Binding a heavy-metal-associated domain: what each change does at the interface

Our target is a heavy-metal-associated domain-containing protein from Eubacteriales, and its sequence is MKKKITITGMNCGHCVARVKGIFEENNKVNNVEVMLEGSYVLLDSTLSDEEIVKILGEDYPVVSIEELLA
The starting binder is an antibody Fv, with heavy-chain residues marked H:, light-chain residues marked L:, and each chain numbered straight through from its first residue: VH: QVQLQESGPGLVKPSQTLSLTCTVSGYSITGGADDNWIRQHPGKGLEWIGYIHSEGNIAYNPSLKSRVTISRDTSKNQFSLKLSSVTAADTAVYYCARYDDYNWYWGQGTLVTVSS VL: DVVMTQSPLSLPVTLGQPASISCRSSQSLLLSEGLNALEWFQQRPGQSPRLLIYGASNRASGVPDRFSGSGSGTDFTLKISRVEAEDVGVYYCYQYLPNSPTFGQGTKLEIK
Every structure and every binding outcome I describe is a computed estimate, and none of it has been tested at the bench.

Step 1 makes four changes to the starting design, our first parent: H:D34T + H:Y51N + H:D101G + L:L35T. Together they are predicted to impair binding severely, so the parent stays. In the parent, H:D34, in the first heavy-chain loop, forms a salt bridge with target R18, and L:L35, in the first light-chain loop, rests against target G13 and V16. H:Y51 and H:D101 make only slight contact, with R18 and N11. The model finds no reliable placement for the variant, so its new contacts can't be read. Threonine has no charge to offer R18, which may be part of the cost, but the four changes can't be separated.

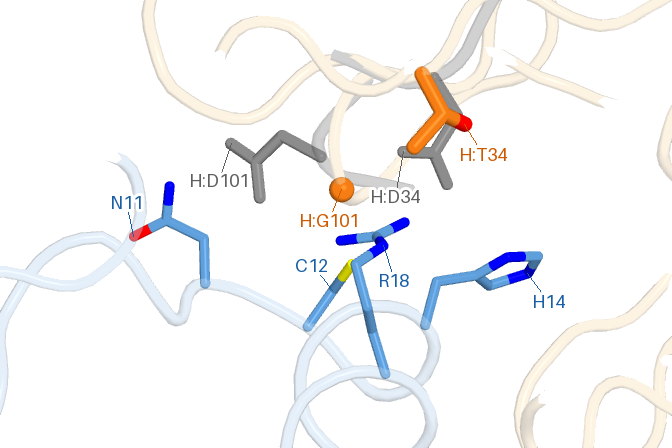
H:D34T and H:D101G laid onto the earlier design's pose, with the old side chains in gray, the new ones in orange and target residues N11, C12, H14 and R18 in blue. Here and below, any dashes link polar atoms that lie close in one sampled model; only those that persist from model to model count as bonds in the text.

Step 2 is a single change in the first light-chain loop, L:S32E. It is predicted to be beneficial, and it becomes the new parent. The serine only grazes target V34 and M35. The glutamate forms a salt bridge with target K20 and lies against E33 and M35. Its neighbor L:E33 now contacts M35 too, and its side chain hydrogen-bonds to the backbone of L36 and E37. The likely reason is charge: an acid now faces a lysine.

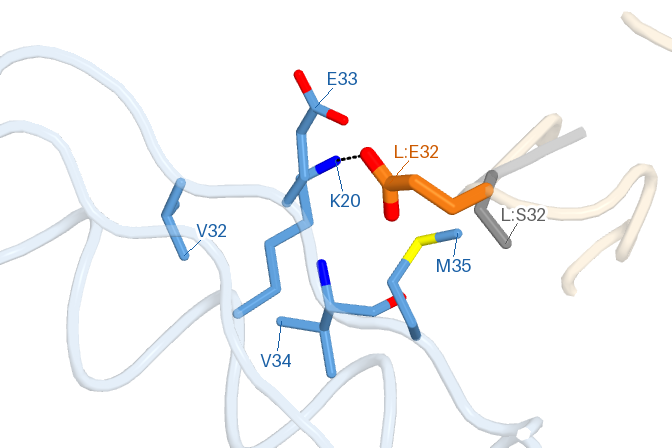
L:S32E beside target residues K20, V32, E33, V34 and M35.

Step 3 changes the second heavy-chain loop in three places: H:Y51H + H:H53Y + H:G56T. Predicted binding is improved, and all three are carried forward. At 53, the histidine lies against target R18 and D59; the tyrosine keeps both and adds C15 and Y60. At 51, the tyrosine's hydrogen bond to R18 gives way to a light touch from histidine. At 56, threonine just reaches D59, where glycine had no steady contact. The larger aromatic surface at 53 is the most visible gain, though the trio was only tested together.

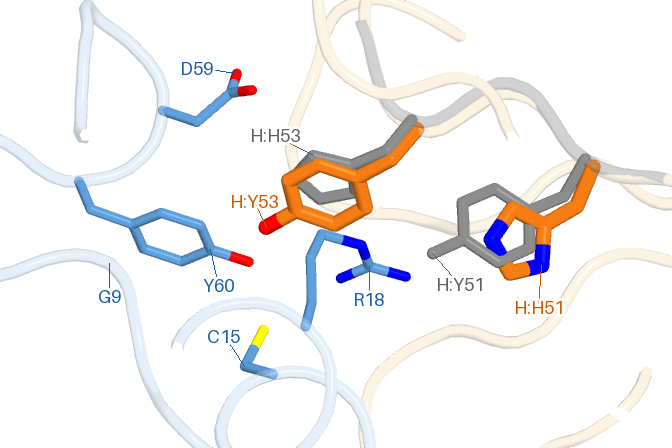
H:H53Y and H:Y51H near target residues G9, C15, R18, D59 and Y60.

In step 4 the parent takes H:N57Y + L:E33I + L:Y94W + L:P98Q. This is expected to hurt binding badly, and the parent stands. The binder shifts to a different pose. There, H:Y57 sits against target N11, L36 and E37, while L:I33 has left M35 for I22, D59 and Y60. L:Q98 has no steady contact, whereas the proline had rested on A17 and G21. L:W94 grazes H14, just as the tyrosine did. Isoleucine's side chain can't make the hydrogen bonds that L:E33 made to the backbone of L36 and E37, which may loosen the original pose, but no single change can be blamed.

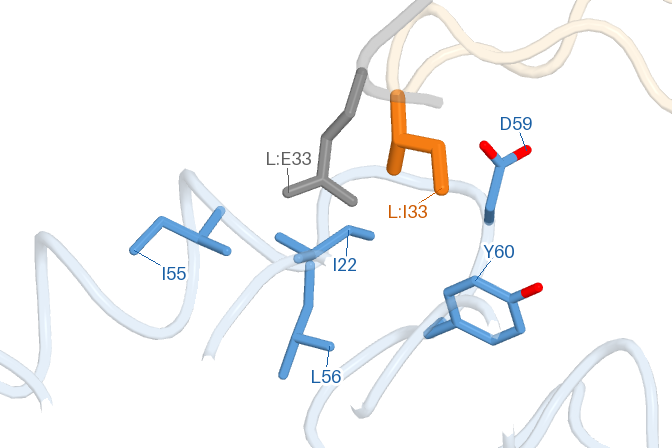
L:E33I, with the old binder laid onto the new pose, and target residues I22, I55, L56, D59 and Y60.

Step 5 tests position 33 alone, with L:E33M. Binding is predicted to be far weaker, and the change is dropped. In the parent, L:E33 touches target M35 and hydrogen-bonds to the backbone of L36 and E37, despite sitting near E37's like charge. The methionine ends up in a different pose, just brushing R18 and I55. It is greasy and can't replace those hydrogen bonds, so here the polar side chain seems to matter more than the nearby repulsion.

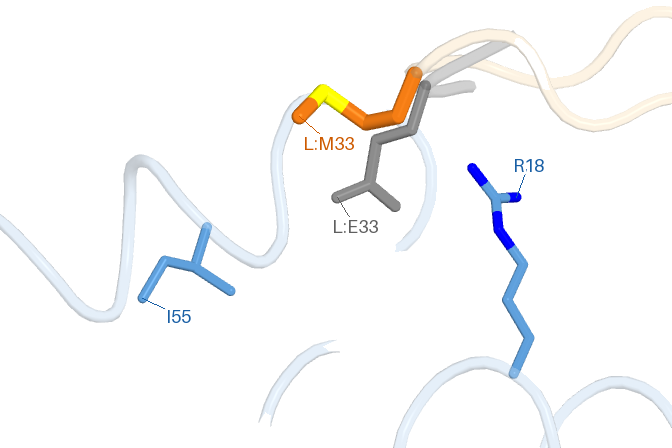
L:E33M, with the old binder laid onto the new pose, and target residues R18 and I55.

Step 6 is also a single change, L:L31G, in the same loop. It is predicted to diminish binding greatly, and the parent is kept. The leucine lies against target A17. With glycine the model gives no dependable pose, so we can't say what replaces that contact. Glycine has no side chain to cover A17, which plausibly explains much of the loss.

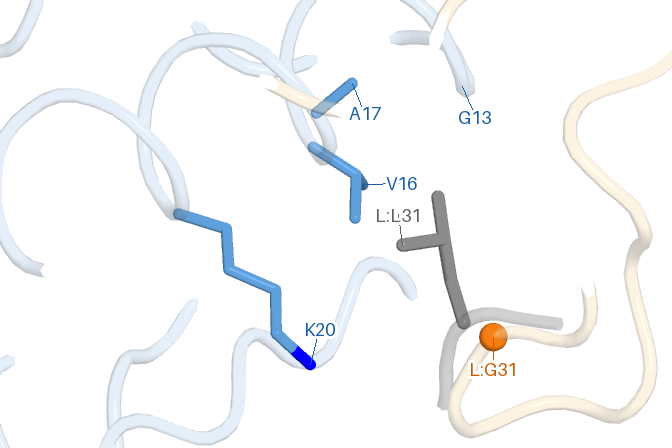
L:L31G laid onto the earlier design's pose, with target residues G13, V16, A17 and K20.

Step 7 combines H:Y99R + H:D100A, in the third heavy-chain loop, with L:N36S. Predicted binding is essentially unchanged, so the parent remains. H:Y99 rests on target C12 and H14. The arginine gives up C12 but stays against H14 and hydrogen-bonds to it, with R18's like charge close by. Positions H:100 and L:36 have no steady contact before or after. Elsewhere, H:Y102 gains H14 and a hydrogen bond to the backbone of G13, while L:L31 loses A17. Gains and losses may simply offset each other.

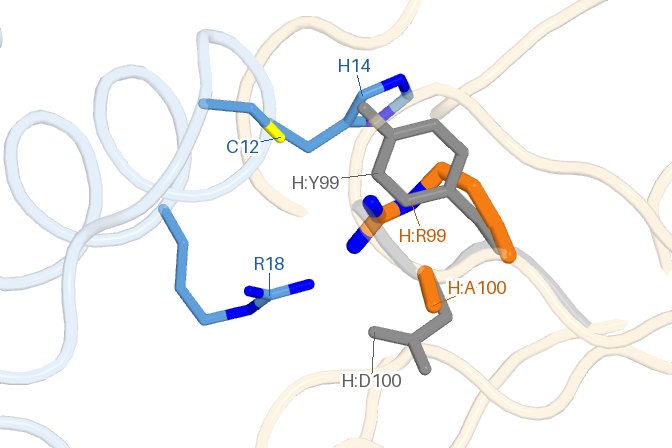
H:Y99R and H:D100A near target residues C12, H14 and R18.

Step 8 is L:Y94I, in the third light-chain loop. It is predicted to be deleterious, by a clear margin, and isn't adopted. The tyrosine only skims target H14, and the isoleucine doesn't hold even that. The larger losses are next door: L:L31 comes off A17, and L:P98 comes off A17 and G21, while L:N99 picks up R18. The tyrosine may help hold its neighbors in place, though its own contacts don't show how.

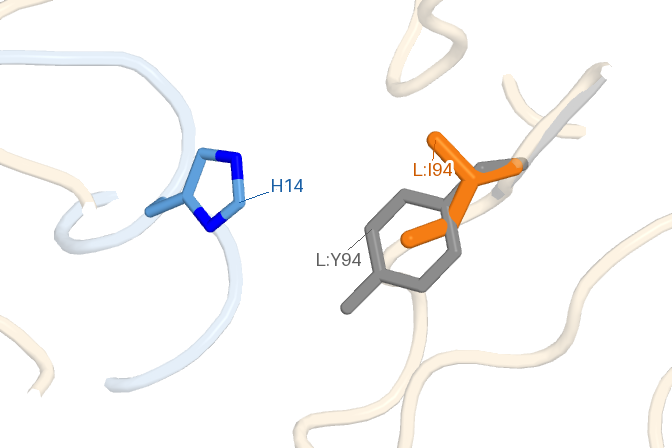
L:Y94I beside target residue H14.

Step 9 brings H:Y99F + L:E32S + L:E33N + L:A56V. The set is predicted to impair binding severely, and the parent carries on. The pose changes again. H:F99 now lies against target G13, H14 and A17. L:S32 hydrogen-bonds to D59 instead of bridging K20, and L:N33 hydrogen-bonds to R18. L:56 makes no steady contact either way. Two acids have left the first light-chain loop, so the attraction to K20 is gone; that is a plausible cause, not an isolated one.

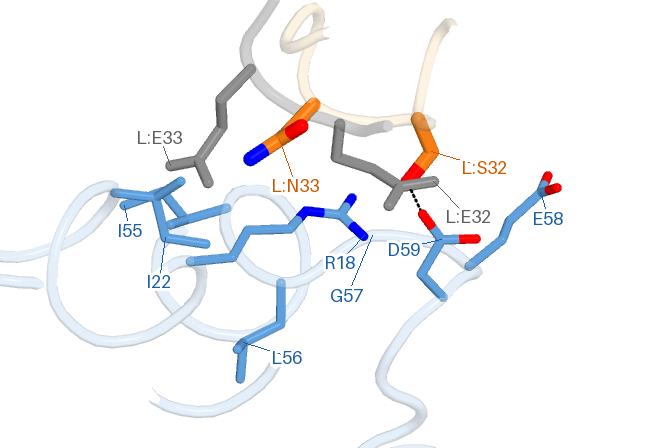
L:E32S and L:E33N, with the old binder laid onto the new pose, and target residues R18, I22, I55, L56, G57, E58 and D59.

Step 10 is H:Y99N + L:E32I + L:E39Q + L:P98R. Predicted binding is much reduced, and the parent holds. L:I32 trades the salt bridge with target K20 for contact with L36. L:Q39 merely grazes H14, where the glutamate had a hydrogen bond. H:N99 keeps a hydrogen bond to H14 but no longer lies against it or C12. L:R98 does find a salt bridge with E24, yet it also sits near K20, whose charge matches its own. One new salt bridge evidently doesn't rescue the set.

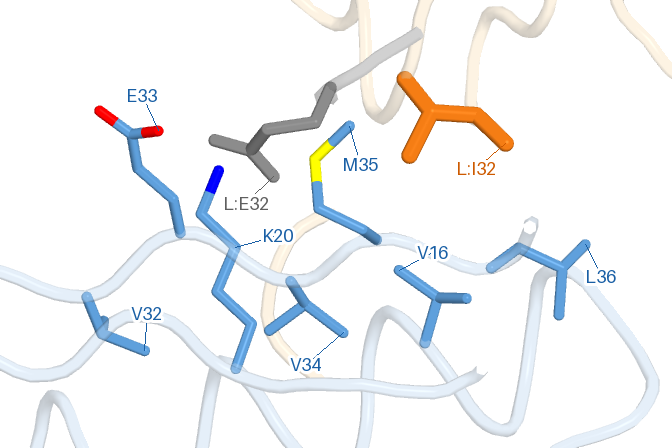
L:E32I near target residues V16, K20, V32, E33, V34, M35 and L36.

Step 11 is H:S54H alone, in the second heavy-chain loop. It is expected to hurt, plainly though not drastically, and the parent stays. Serine hydrogen-bonds to target D59. Histidine keeps that bond and even adds contact with D59, but H:Y53 loses C15 and H:N57 loses its own hydrogen bond to D59. The bulkier ring may be crowding its neighbors.

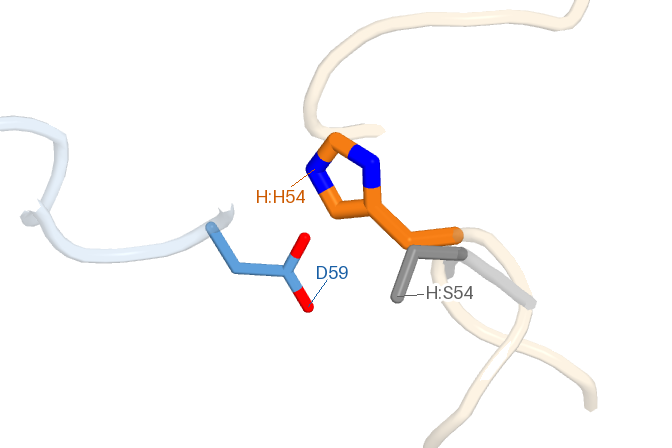
H:S54H beside target residue D59.

Step 12 takes H:Y53H + H:Y102N + L:E32G + L:N99R. Binding is predicted to be clearly weaker, and the parent is retained. H:H53 keeps target R18 and D59 but loses C15 and Y60. H:N102 only skims C12, which the tyrosine had covered. L:G32 has no steady contact, so the K20 salt bridge is gone, and L:R99 gives up a faint touch on G21 and E25. Less aromatic surface and a missing acid both fit the result, but their shares are unknown.

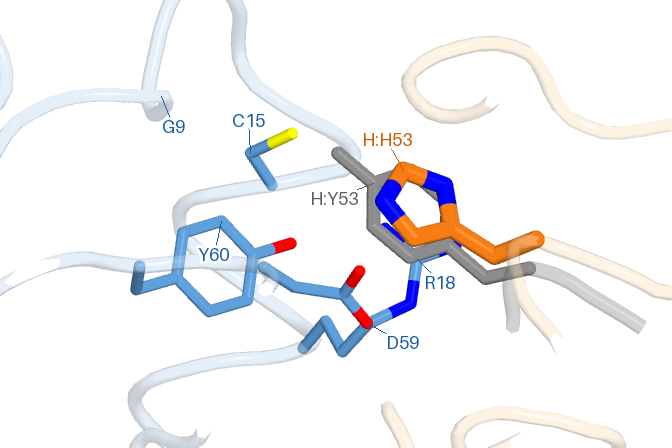
H:Y53H near target residues G9, C15, R18, D59 and Y60.

Step 13 is H:Y53D + H:S54A + L:Y94W + L:Y96R. It is predicted to be strongly deleterious, so nothing is carried forward. The parent's H:Y53 covers target C15, R18, D59 and Y60, H:S54 hydrogen-bonds to D59, and L:Y96 lies against G13, H14 and A17. The variant has no trustworthy pose, so its contacts stay unknown. Aspartate lacks tyrosine's broad ring, one likely cost among several.

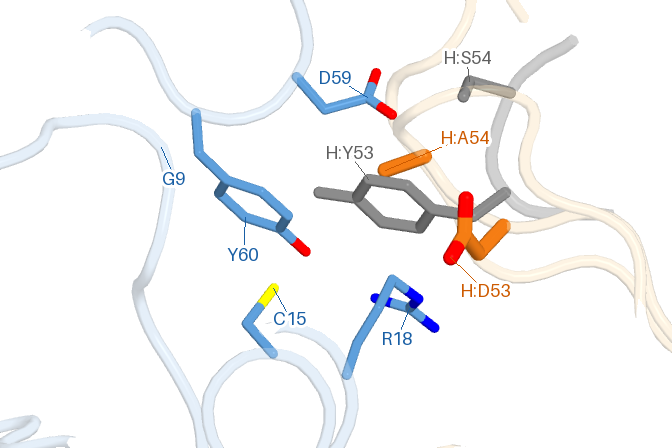
H:Y53D and H:S54A laid onto the earlier design's pose, with target residues G9, C15, R18, D59 and Y60.

Step 14 is H:Y102N + L:E33K + L:P98S. Predicted binding falls sharply, and the parent is unchanged. L:K33 has no steady contact, so the hydrogen bonds to the backbone of target L36 and E37 disappear. L:E32 also loses its salt bridge with K20. L:S98 swaps A17 and G21 for a hydrogen bond to E24, and H:N102 has only slight contact with C12. Reversing the charge at L:33 is a plausible problem on a face that includes K20, but the three changes came together.

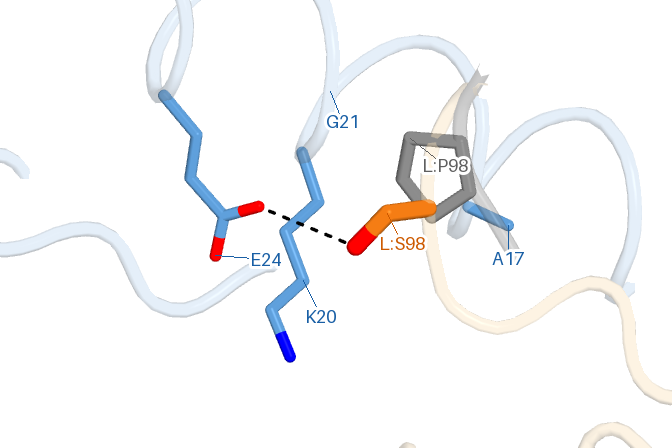
L:P98S near target residues A17, K20, G21 and E24.

Step 15 is H:D34A + L:E32N + L:E33Q + L:E39N. The model expects a large loss of binding, and the parent stays. All four positions held acids: H:D34 bridging target R18, L:E32 bridging K20, L:E33 bonded to the backbone of L36 and E37, and L:E39 bonded to H14. No reliable pose emerges for the variant. Removing so much negative charge opposite R18 and K20 probably weakens the attraction.

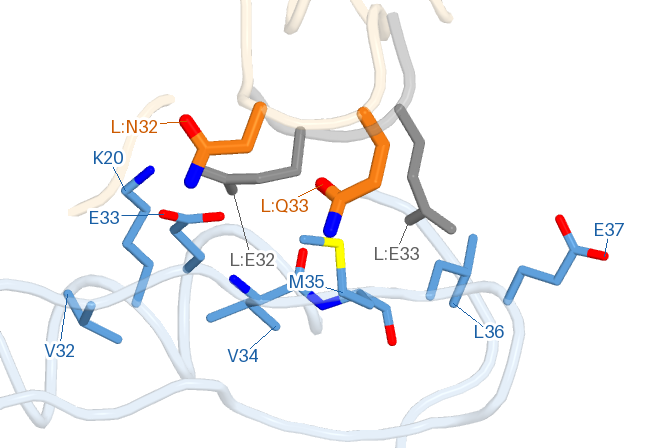
L:E33Q and L:E32N laid onto the earlier design's pose, with target residues K20, V32, E33, V34, M35, L36 and E37.

Step 16 is H:Y53F. It is predicted to be neutral, so the parent keeps its tyrosine. Both rings lie against the same target residues, C15, R18, D59 and Y60. The two differ only by a hydroxyl, which seems to add little here.

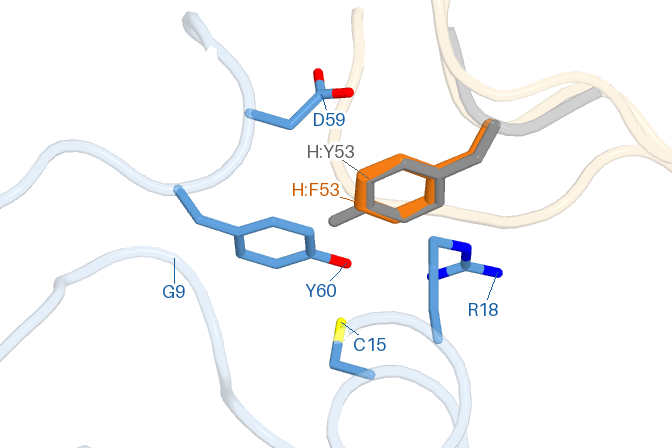
H:Y53F near target residues G9, C15, R18, D59 and Y60.

Step 17 is H:Y99R + H:D100A + L:A60Q + L:N99K. It is predicted to boost binding, and it becomes the new parent. As in step 7, H:R99 hydrogen-bonds to target H14 and lies against it, and H:Y102 gains H14 and the backbone of G13. H:D101 now contacts C12, while H:Y53 loses C15. L:Q60 and L:K99 make no steady contact. The heavy-chain pair was neutral alongside L:N36S, so the company it keeps matters, but the contacts don't explain how.

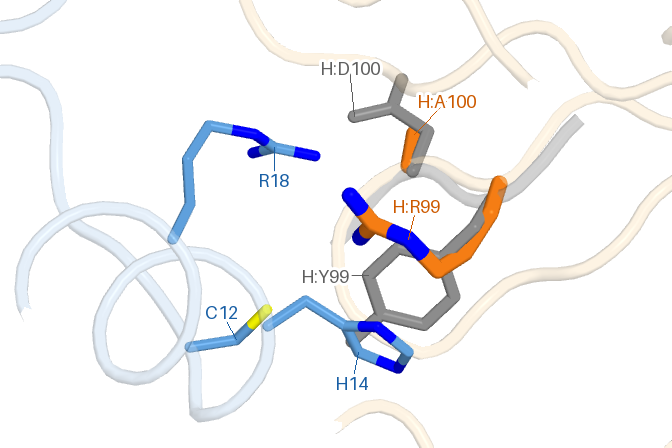
H:Y99R and H:D100A near target residues C12, H14 and R18.

That leaves the step 17 design as the best overall, with a large predicted improvement over the start: VH: QVQLQESGPGLVKPSQTLSLTCTVSGYSITGGADDNWIRQHPGKGLEWIGHIYSETNIAYNPSLKSRVTISRDTSKNQFSLKLSSVTAADTAVYYCARRADYNWYWGQGTLVTVSS VL: DVVMTQSPLSLPVTLGQPASISCRSSQSLLLEEGLNALEWFQQRPGQSPRLLIYGASNRQSGVPDRFSGSGSGTDFTLKISRVEAEDVGVYYCYQYLPKSPTFGQGTKLEIK

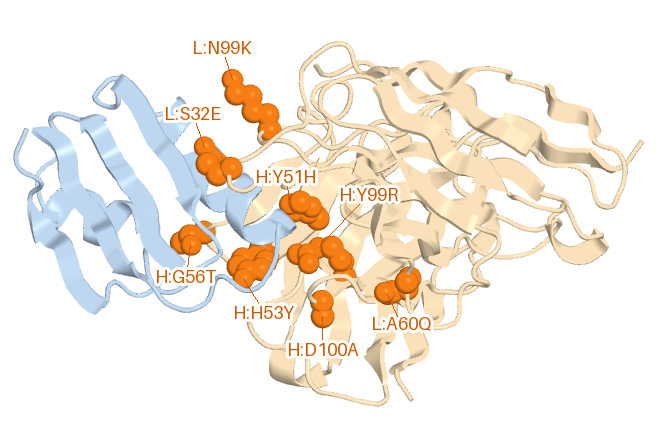
The whole final complex, with the target in pale blue, the binder in pale orange and the side chains that differ from the start as orange spheres.

So what does this target want? The predictions favor acids facing its basic patch. L:E32 opposite K20 has the clearest support, since adding it alone helped; H:D34 opposite R18 was lost only in failing sets. L:33 wants a glutamate that can hydrogen-bond to the strand backbone at L36 and E37: methionine alone fails badly, and every other replacement sat in a losing set.

In the second heavy-chain loop, H:53 favors a broad aromatic ring over R18, D59 and Y60, with tyrosine and phenylalanine equivalent. H:54 favors a small serine beside D59, and histidine is worse.

Around G13, H14 and A17, the predictions favor a snug, mostly nonpolar surface. L:L31 should stay large and greasy, because glycine fails on its own. L:Y94 is worth keeping despite its slight contact. L:Y96, L:P98 and H:Y102 look worth keeping too, though their replacements were tested only in groups. H:99 accepts tyrosine or arginine against H14.

What to avoid is stripping acids from the first light-chain loop, trimming the side chains that cover A17, and trusting one new salt bridge to pay for lost packing.